The target is a Nudix hydrolase domain-containing protein from Lacticaseibacillus.

Target sequence: MHIVGTARRRDTLPAGTFHLAVACILFDERGNVLVQQRSLHKLSHPGAWELGAGGSALRGEDGPAAATREVQEEMQLAVSVPRTAMFARDFYSTWIEEWFVVQSTIALADVHMQVSEVAQVKLLTLADARKLLTAAGINGQVARLDAAAALLGLS

Starting binder: MRERLFALFDRVLRQMYPGVSDEEVEALFDEAWDGPARPDLLKFADNPNDDKLREFLMAFLRMLQ

Predicted structure:
């Protein structure tokens, strides 16, 4: 099955097609994980912490292309996300979300946030990232974090 | 039903984004209610669950980006 972005998120899709979204977990070479604090448009305060970078695929993008672009746009990191980095899919009624993991050289000083979407970033140990996500009540992302770390041999 | 779902959505979204305005909550709810996420949102009418709704909202917000 080849899954690509086919339309804007509100467009009516042909039967049997779905919108595509992506999420990419980023580990540095030491096994620390990048977490971000999302900003919603027009919010005066930062929001919840979450793993990595992500968003909707553009028309014609597959998962790897969308993930590579979202990392570039949100973090200004030139990290290539290949198909082999995909480790999970979530299915919603009208969209699919593909999850990727990459390990790359990341220095926090090199991260340049798109401030309209990202309020803050941190590189955390796996243990501290688990604590942060658990405290935020996002246990599904803790499971994703653990699966991603295992795939990279980090835990 | 819409009113109960809005109340749940509003409570959870404010937990995630304490600074969110009434206008932003309404706009995001309308996006979910009038858009492709409606069937997923409706599942919470019979089985409200703040933790699962929070996870859904994280995914929904990514899909909107």
């Amino acid at each position: 099955m080849h899954i690509v972005g086919t339309a804007r998120r509100r467009d009516t899709l042909p039967a049997g097609t779905f919108h595509l979204a992506v999420a990419c977990i980023l580990f540095d070479e030491r096994g620390n994980v990048l977490v971000q604090q999302r900003s919603l448009h027009k919010l005066s305060h930062p929001g919840a912490w979450e793993l990595g970078a992500g968003g909707s695929a553009l028309r014609g993008e597959d998962g790897p292309a969308a993930a590579t672009r979202e990392v570039q746009e949100e973090m200004q990191l030139a990290v290539s996300v290949p198909r082999t980095a995909m480790f999970a899919r979530d299915f919603y009624s009208t969209w699919i979300e593909e999850w990727f993991v990459v390990q790359s050289t990341i220095a926090l000083a090199d991260v340049h946030m798109q401030v309209s979407e990202v309020a803050q970033v941190k590189l955390l140990t796996l243990a501290d990232a688990r604590k942060l996500l658990t405290a935020a009540g996002i246990n599904g992302q803790v499971a994703r974090l653990d699966a991603a770390a295992a795939l990279l041999g980090l835990s | 039903m819409r009113e109960r779902l809005f109340a749940l959505f509003d409570r959870v979204l404010r937990q995630m984004y304490p600074g969110v305005s009434d206008e932003e909550v309404e706009a995001l709810f309308d996006e979910a209610w009038d858009g492709p996420a409606r069937p997923d949102l409706l599942k919470f009418a019979d089985n409200p669950n703040d933790d699962k709704l929070r996870e859904f909202l994280m995914a929904f917000l990514r899909m909107l980006q």

Each binding verdict rests on how the interface rates in a predicted structure, so structures and outcomes alike are computed, not measured.

## Mutant 1

What follows from M to L at position 16 (binder helix 1) and A to S at position 59 (helix 4)?

The pair is predicted to improve binding and becomes the template. L16 keeps the backbone hydrogen bond to target A48 and adds packing against I138. S59 still touches target Y92, while its hydroxyl bonds to W95 and E97. Either substitution could be responsible.

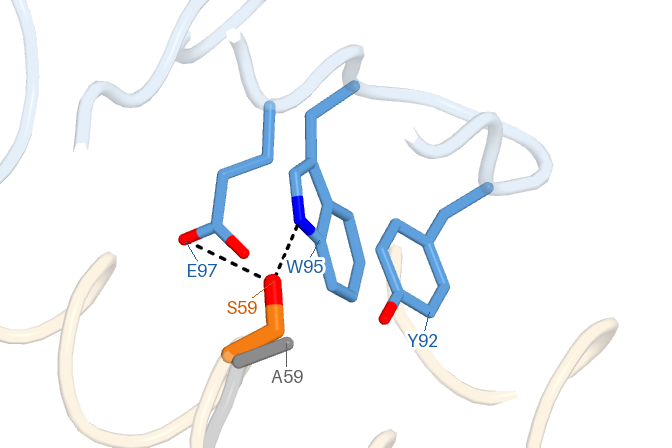
A to S at position 59 beside target Y92, W95 and E97, with the old side chain gray, the new orange and target residues blue. In every panel, a dashed line is a polar contact in that particular model; the text counts only contacts that most of the models share.

## Mutant 2

How does the binder fare with E to D at position 31 (helix 2) and D to I at position 51 (helix 4)?

Binding is predicted to be impaired, so the template stays. D31 preserves a salt bridge to target K42, but nonpolar I51 cannot make aspartate's hydrogen bond to target N139, a plausible cost.

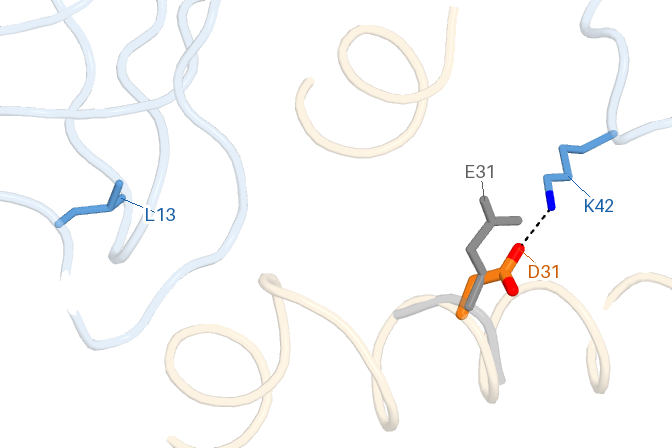
E to D at position 31, with target L13 and K42.

## Mutant 3

What about A to V at position 37 (a binder loop) and R to N at position 54 (helix 4)?

Predicted binding is essentially unchanged, and neither is kept. V37 rests on target W95 as alanine does. N54 still touches target I138 but loses arginine's hydrogen bond to the G137 backbone, suggesting that bond is dispensable.

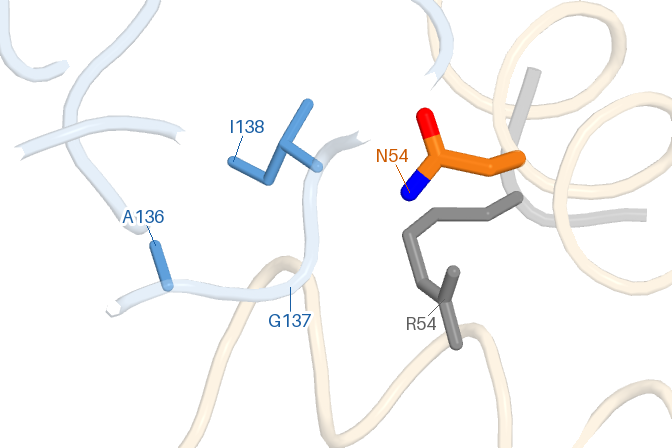
R to N at position 54, with target A136, G137 and I138.

## Mutant 4

What happens with G to D at position 19 (a binder loop) and S to R at position 59?

This mutant is predicted to impair binding and is dropped. D19 settles against target H45. R59 forms salt bridges with target D90 and E97, but loses the bond to W95 and approaches positively charged R144. Repulsion or bulk may outweigh the new attractions.

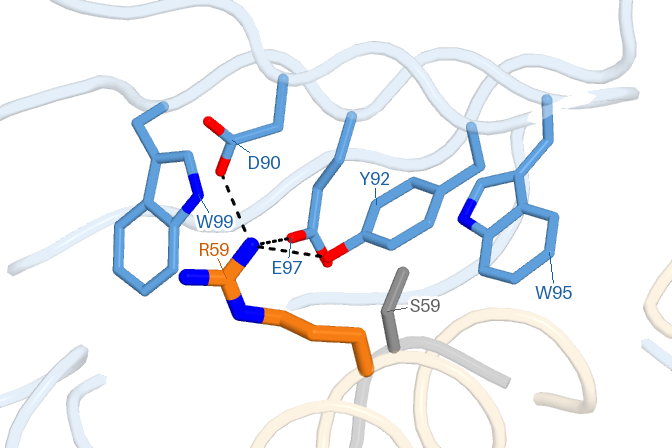
S to R at position 59, with target D90, Y92, W95, E97 and W99.

## Mutant 5

What comes of L to I at position 28 (binder helix 2) and D to M at position 40 (helix 3)?

They are predicted to impair binding severely, with no reliable docking, and are discarded. In the template, L28 touches target L43, and D40 hydrogen-bonds to target S93 and its backbone. Methionine cannot reproduce that polar anchoring, which may explain the loss.

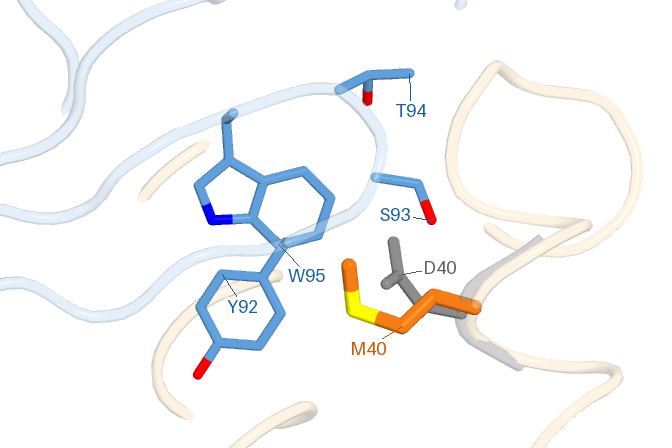
D to M at position 40, overlaid on the template's pose, with target Y92, S93, T94 and W95.

## Mutant 6

How does the binder respond to L to F at position 16 and F to Y at position 60 (helix 4)?

The prediction is impaired binding, so the template stands. F16 keeps the backbone bond to target A48 but loses I138. Y60 adds target L13 to its W95 contact. Backbone bonds to target T94 and G140 disappear, perhaps because the larger side chains shift the binder.

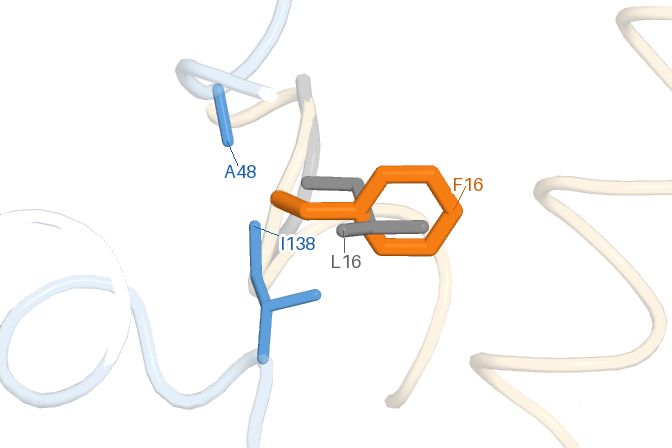
L to F at position 16, with target A48 and I138.

## Mutant 7

What is the effect of S to W at position 59 and Q to T at position 65, the binder's last residue?

A large impairment is predicted, without a dependable pose, and both are rejected. Tryptophan probably crowds serine's place among target Y92, W95 and E97. Shorter threonine may also miss target L40, which Q65 touches.

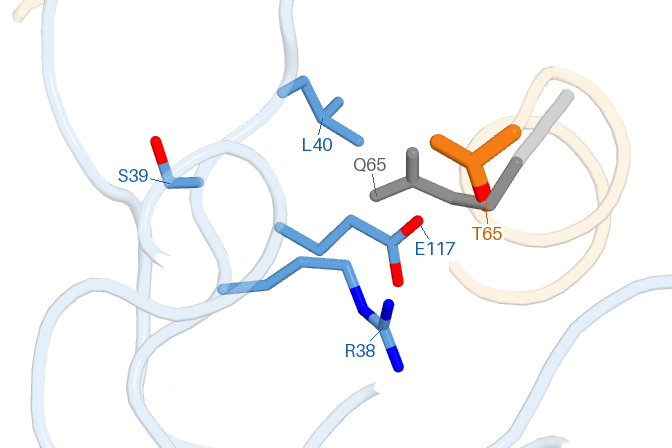
Q to T at position 65, overlaid on the template's pose, with target R38, S39, L40 and E117.

## Mutant 8

What about Y to W at position 17 (a binder loop) and M to D at position 63 (helix 4)?

Predicted binding is badly impaired and placement is uncertain, so neither stays. Y17 normally nestles against target L40, L43, P46 and G47, where tryptophan may not fit. M63 lies against target F18, A21, S56 and W95, a mostly nonpolar patch likely to disfavor aspartate.

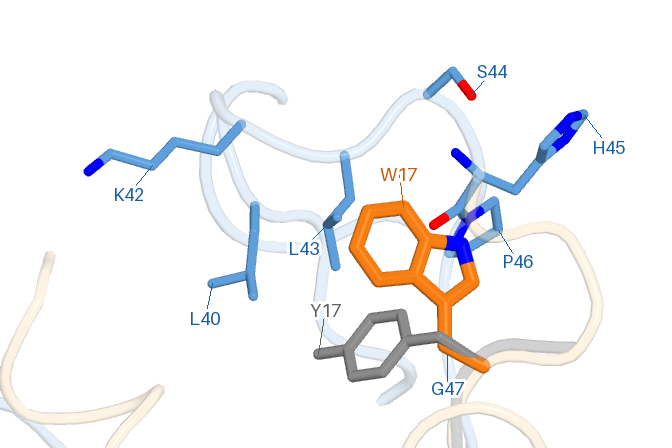
Y to W at position 17, overlaid on the template's pose, with target L40 and K42 through G47.

## Mutant 9

What happens when M to Y at position 58 (binder helix 4) accompanies S to R at position 59?

The combination is predicted to impair binding and is set aside. Y58 keeps methionine's packing on target E50 and I138, adding hydrogen bonds to E50 and Q141. R59 again pairs with target D90 and E97 near R144. Two setbacks with different partners cast suspicion on arginine.

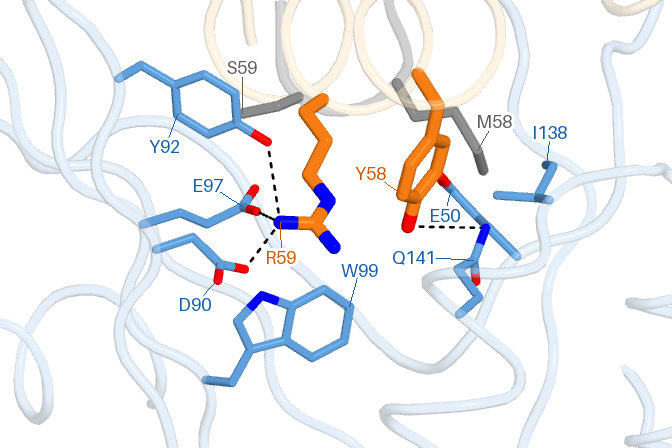
S to R at position 59 and M to Y at position 58, with target E50, D90, Y92, E97, W99, I138 and Q141.

## Mutant 10

How does the binder fare with P to F at position 39 (helix 3) and R to A at position 54?

This mutant is predicted to improve binding and becomes the template. Yet F39 only grazes target S93, which proline packs against, and A54 gives up target G137 and I138. These local contacts do not explain the gain. Elsewhere, binder E31 now hydrogen-bonds to target H41, hinting at a repositioning.

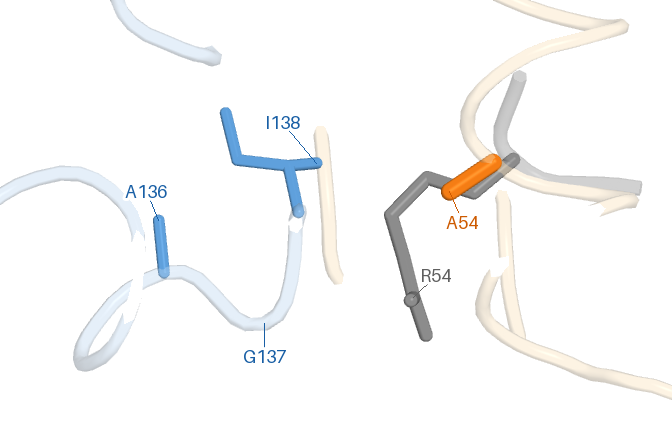
R to A at position 54, with target A136, G137 and I138.

## Mutant 11

What follows from F to P at position 56 and F to L at position 60, both in binder helix 4?

They are predicted to impair binding sharply, leaving no trustworthy pose, and are dropped. Both phenylalanines pack against target W95, and F56 also meets Y92. That aromatic packing is removed, and proline probably disrupts the helix.

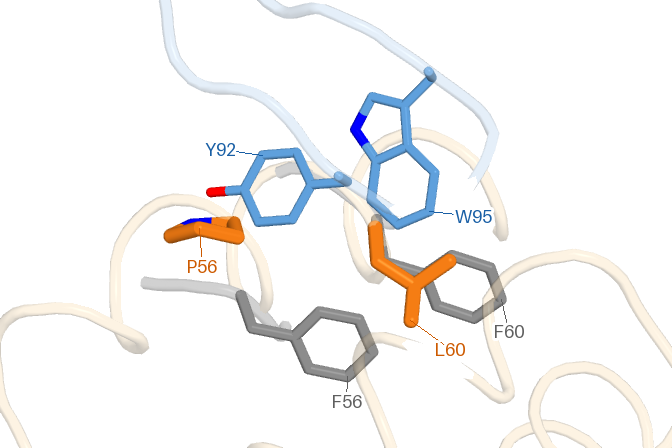
F to P at position 56 and F to L at position 60, overlaid on the template's pose, with target Y92 and W95.

## Mutant 12

What about M to L at position 58 and S to A at position 59 of the binder?

Predicted binding holds about level, and the template is retained. L58 keeps target I138 but loses Q141. A59 touches target Y92 without serine's hydrogen bonds, so small size may matter more here than the hydroxyl.

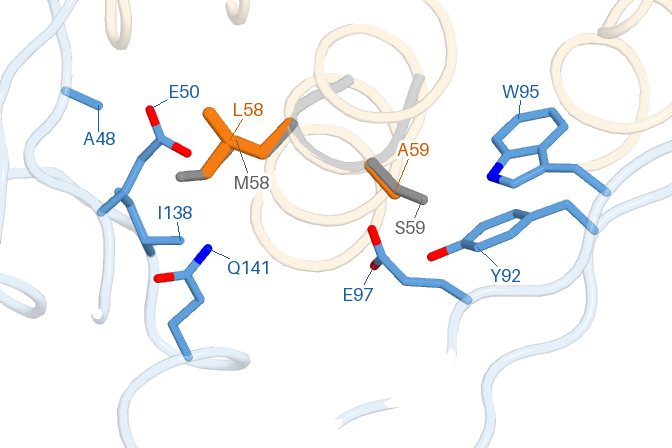
M to L at position 58 and S to A at position 59, with target A48, E50, Y92, W95, E97, I138 and Q141.

## Mutant 13

What comes of E to R at position 31 and N to S at position 47 (a binder loop)?

Binding is predicted to be impaired, so neither is adopted. R31 loses glutamate's hydrogen bond and packing with target H41. Position 47 makes no lasting contact either way, leaving the charge reversal as the likelier cause.

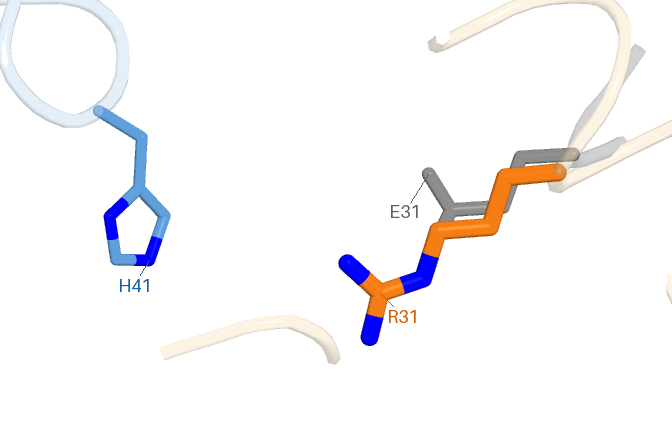
E to R at position 31, with target H41.

## Mutant 14

How does the binder respond to F to P at position 39 and Q to R at position 65?

The pair is predicted to impair binding and is discarded. P39 regains packing on target S93. R65 trades glutamine's contacts with target L40, H41 and E117 for salt bridges with E50 and E74. It also sits beside target R38, whose like charge may offset them.

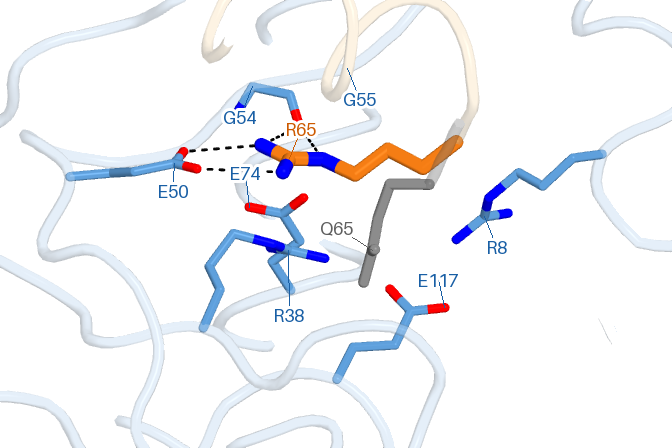
Q to R at position 65, with target R8, R38, E50, G54, G55, E74 and E117.

## Mutant 15

What happens with E to L at position 55 and L to Y at position 64, both in binder helix 4?

Predicted binding is greatly impaired, and the template stays. L55 still touches target G140 but lacks glutamate's hydrogen bonds to Q141. Y64 leaves target H41 and only brushes other residues. Either loss could contribute.

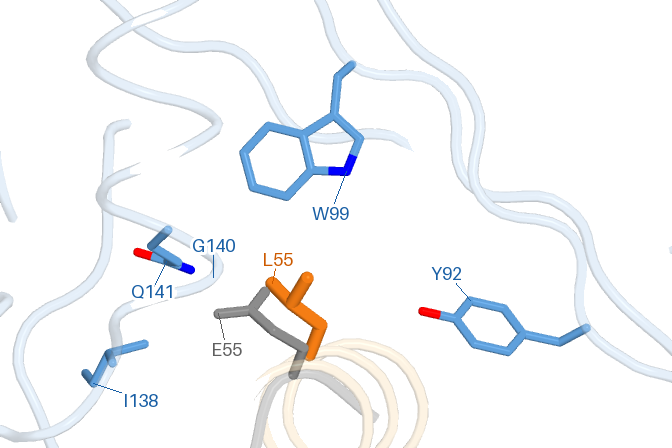
E to L at position 55, with target Y92, W99, I138, G140 and Q141.

## Mutant 16

What is the effect of Y to T at position 17 and D to L at position 51 of the binder?

They are predicted to impair binding heavily, with no convincing placement, and are rejected. Threonine is probably too small to cover target L43, P46 and G47 as tyrosine does, and leucine cannot replace the hydrogen bond to target N139.

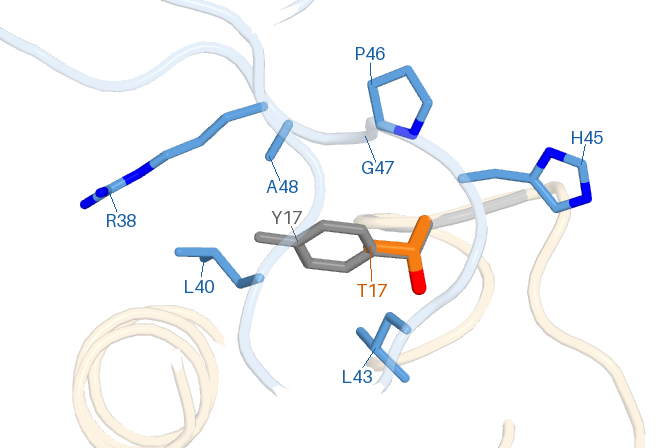
Y to T at position 17, overlaid on the template's pose, with target R38, L40, L43 and H45 through A48.

## Mutant 17

What about Y to E at position 17 and E to L at position 24 (binder helix 2)?

The prediction is a major impairment, so neither is kept. E17 retains target G47 but loses nonpolar L43 and P46. L24 touches target H41, giving up glutamate's L43 packing and S44 hydrogen bonds. The binder's hold on this target loop appears to loosen.

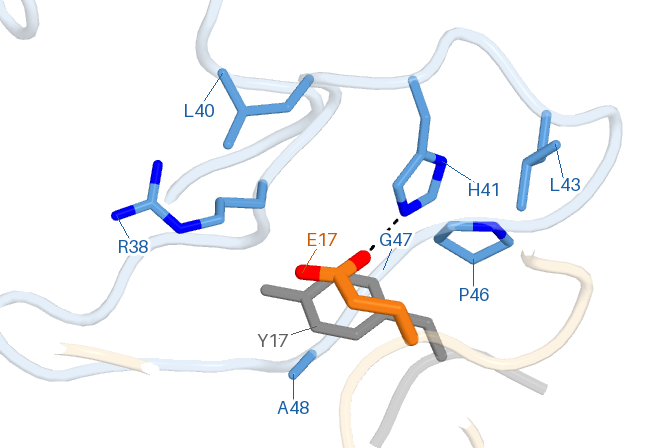
Y to E at position 17, with target R38, L40, H41, L43, P46, G47 and A48.

## Mutant 18

What follows from L to M at position 61 and R to E at position 62, both in binder helix 4?

This mutant is predicted to impair binding drastically, docks unreliably and is dropped. L61 normally packs on target L40 and L43, which methionine might manage. R62 forms salt bridges with target E50 and E97, so glutamate probably turns attraction into repulsion.

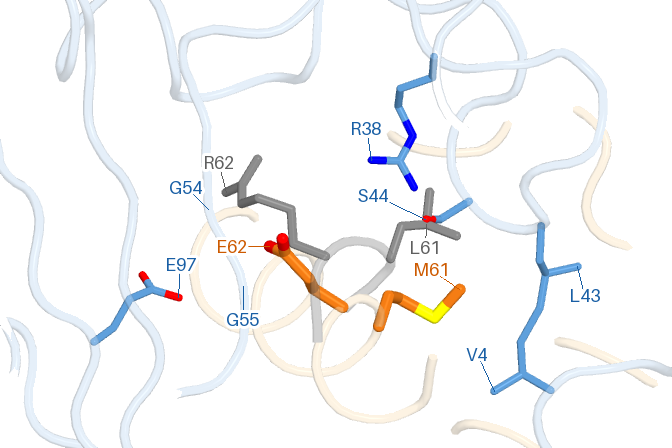
R to E at position 62 and L to M at position 61, overlaid on the template's pose, with target V4, R38, L43, S44, G54, G55 and E97.

## What the target favors

The best design is mutant 10, carrying L16, F39, A54 and S59. Its modelled interface is confident, and it is predicted to bind far better than the starting binder.

Final binder: MRERLFALFDRVLRQLYPGVSDEEVEALFDEAWDGPARFDLLKFADNPNDDKLAEFLMSFLRMLQ

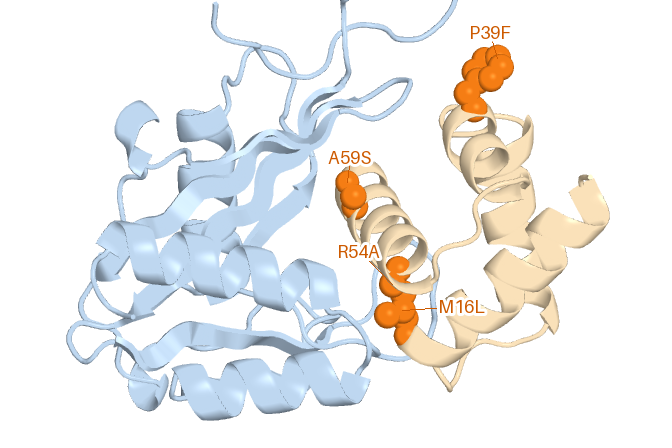
The final complex, with the target pale blue, the binder pale orange and side chains that differ from the start as orange spheres.

Because substitutions come in pairs, each position's role is an inference. The predictions favor nonpolar and aromatic packing in two regions: binder F56, F60 and M63 around target Y92 and W95, and binder Y17 and L61 on the target loop around L43. Position 16 suits leucine, and position 59 a small serine or alanine.

They also favor a positive R62 facing target E50 and E97, and hydrogen-bonding side chains at binder E24, E31, D40, D51, E55 and Q65, which meet target S44, H41, S93, N139, Q141 and E117, respectively. Position 54 needs no lasting target contact.

The changes to avoid are bulk at binder position 59, replacement of Y17, proline within helix 4, acids at 62 or 63, and nonpolar residues in place of the acidic anchors. New salt bridges offer no assurance of better predicted binding when they bring an arginine near target R38 or R144.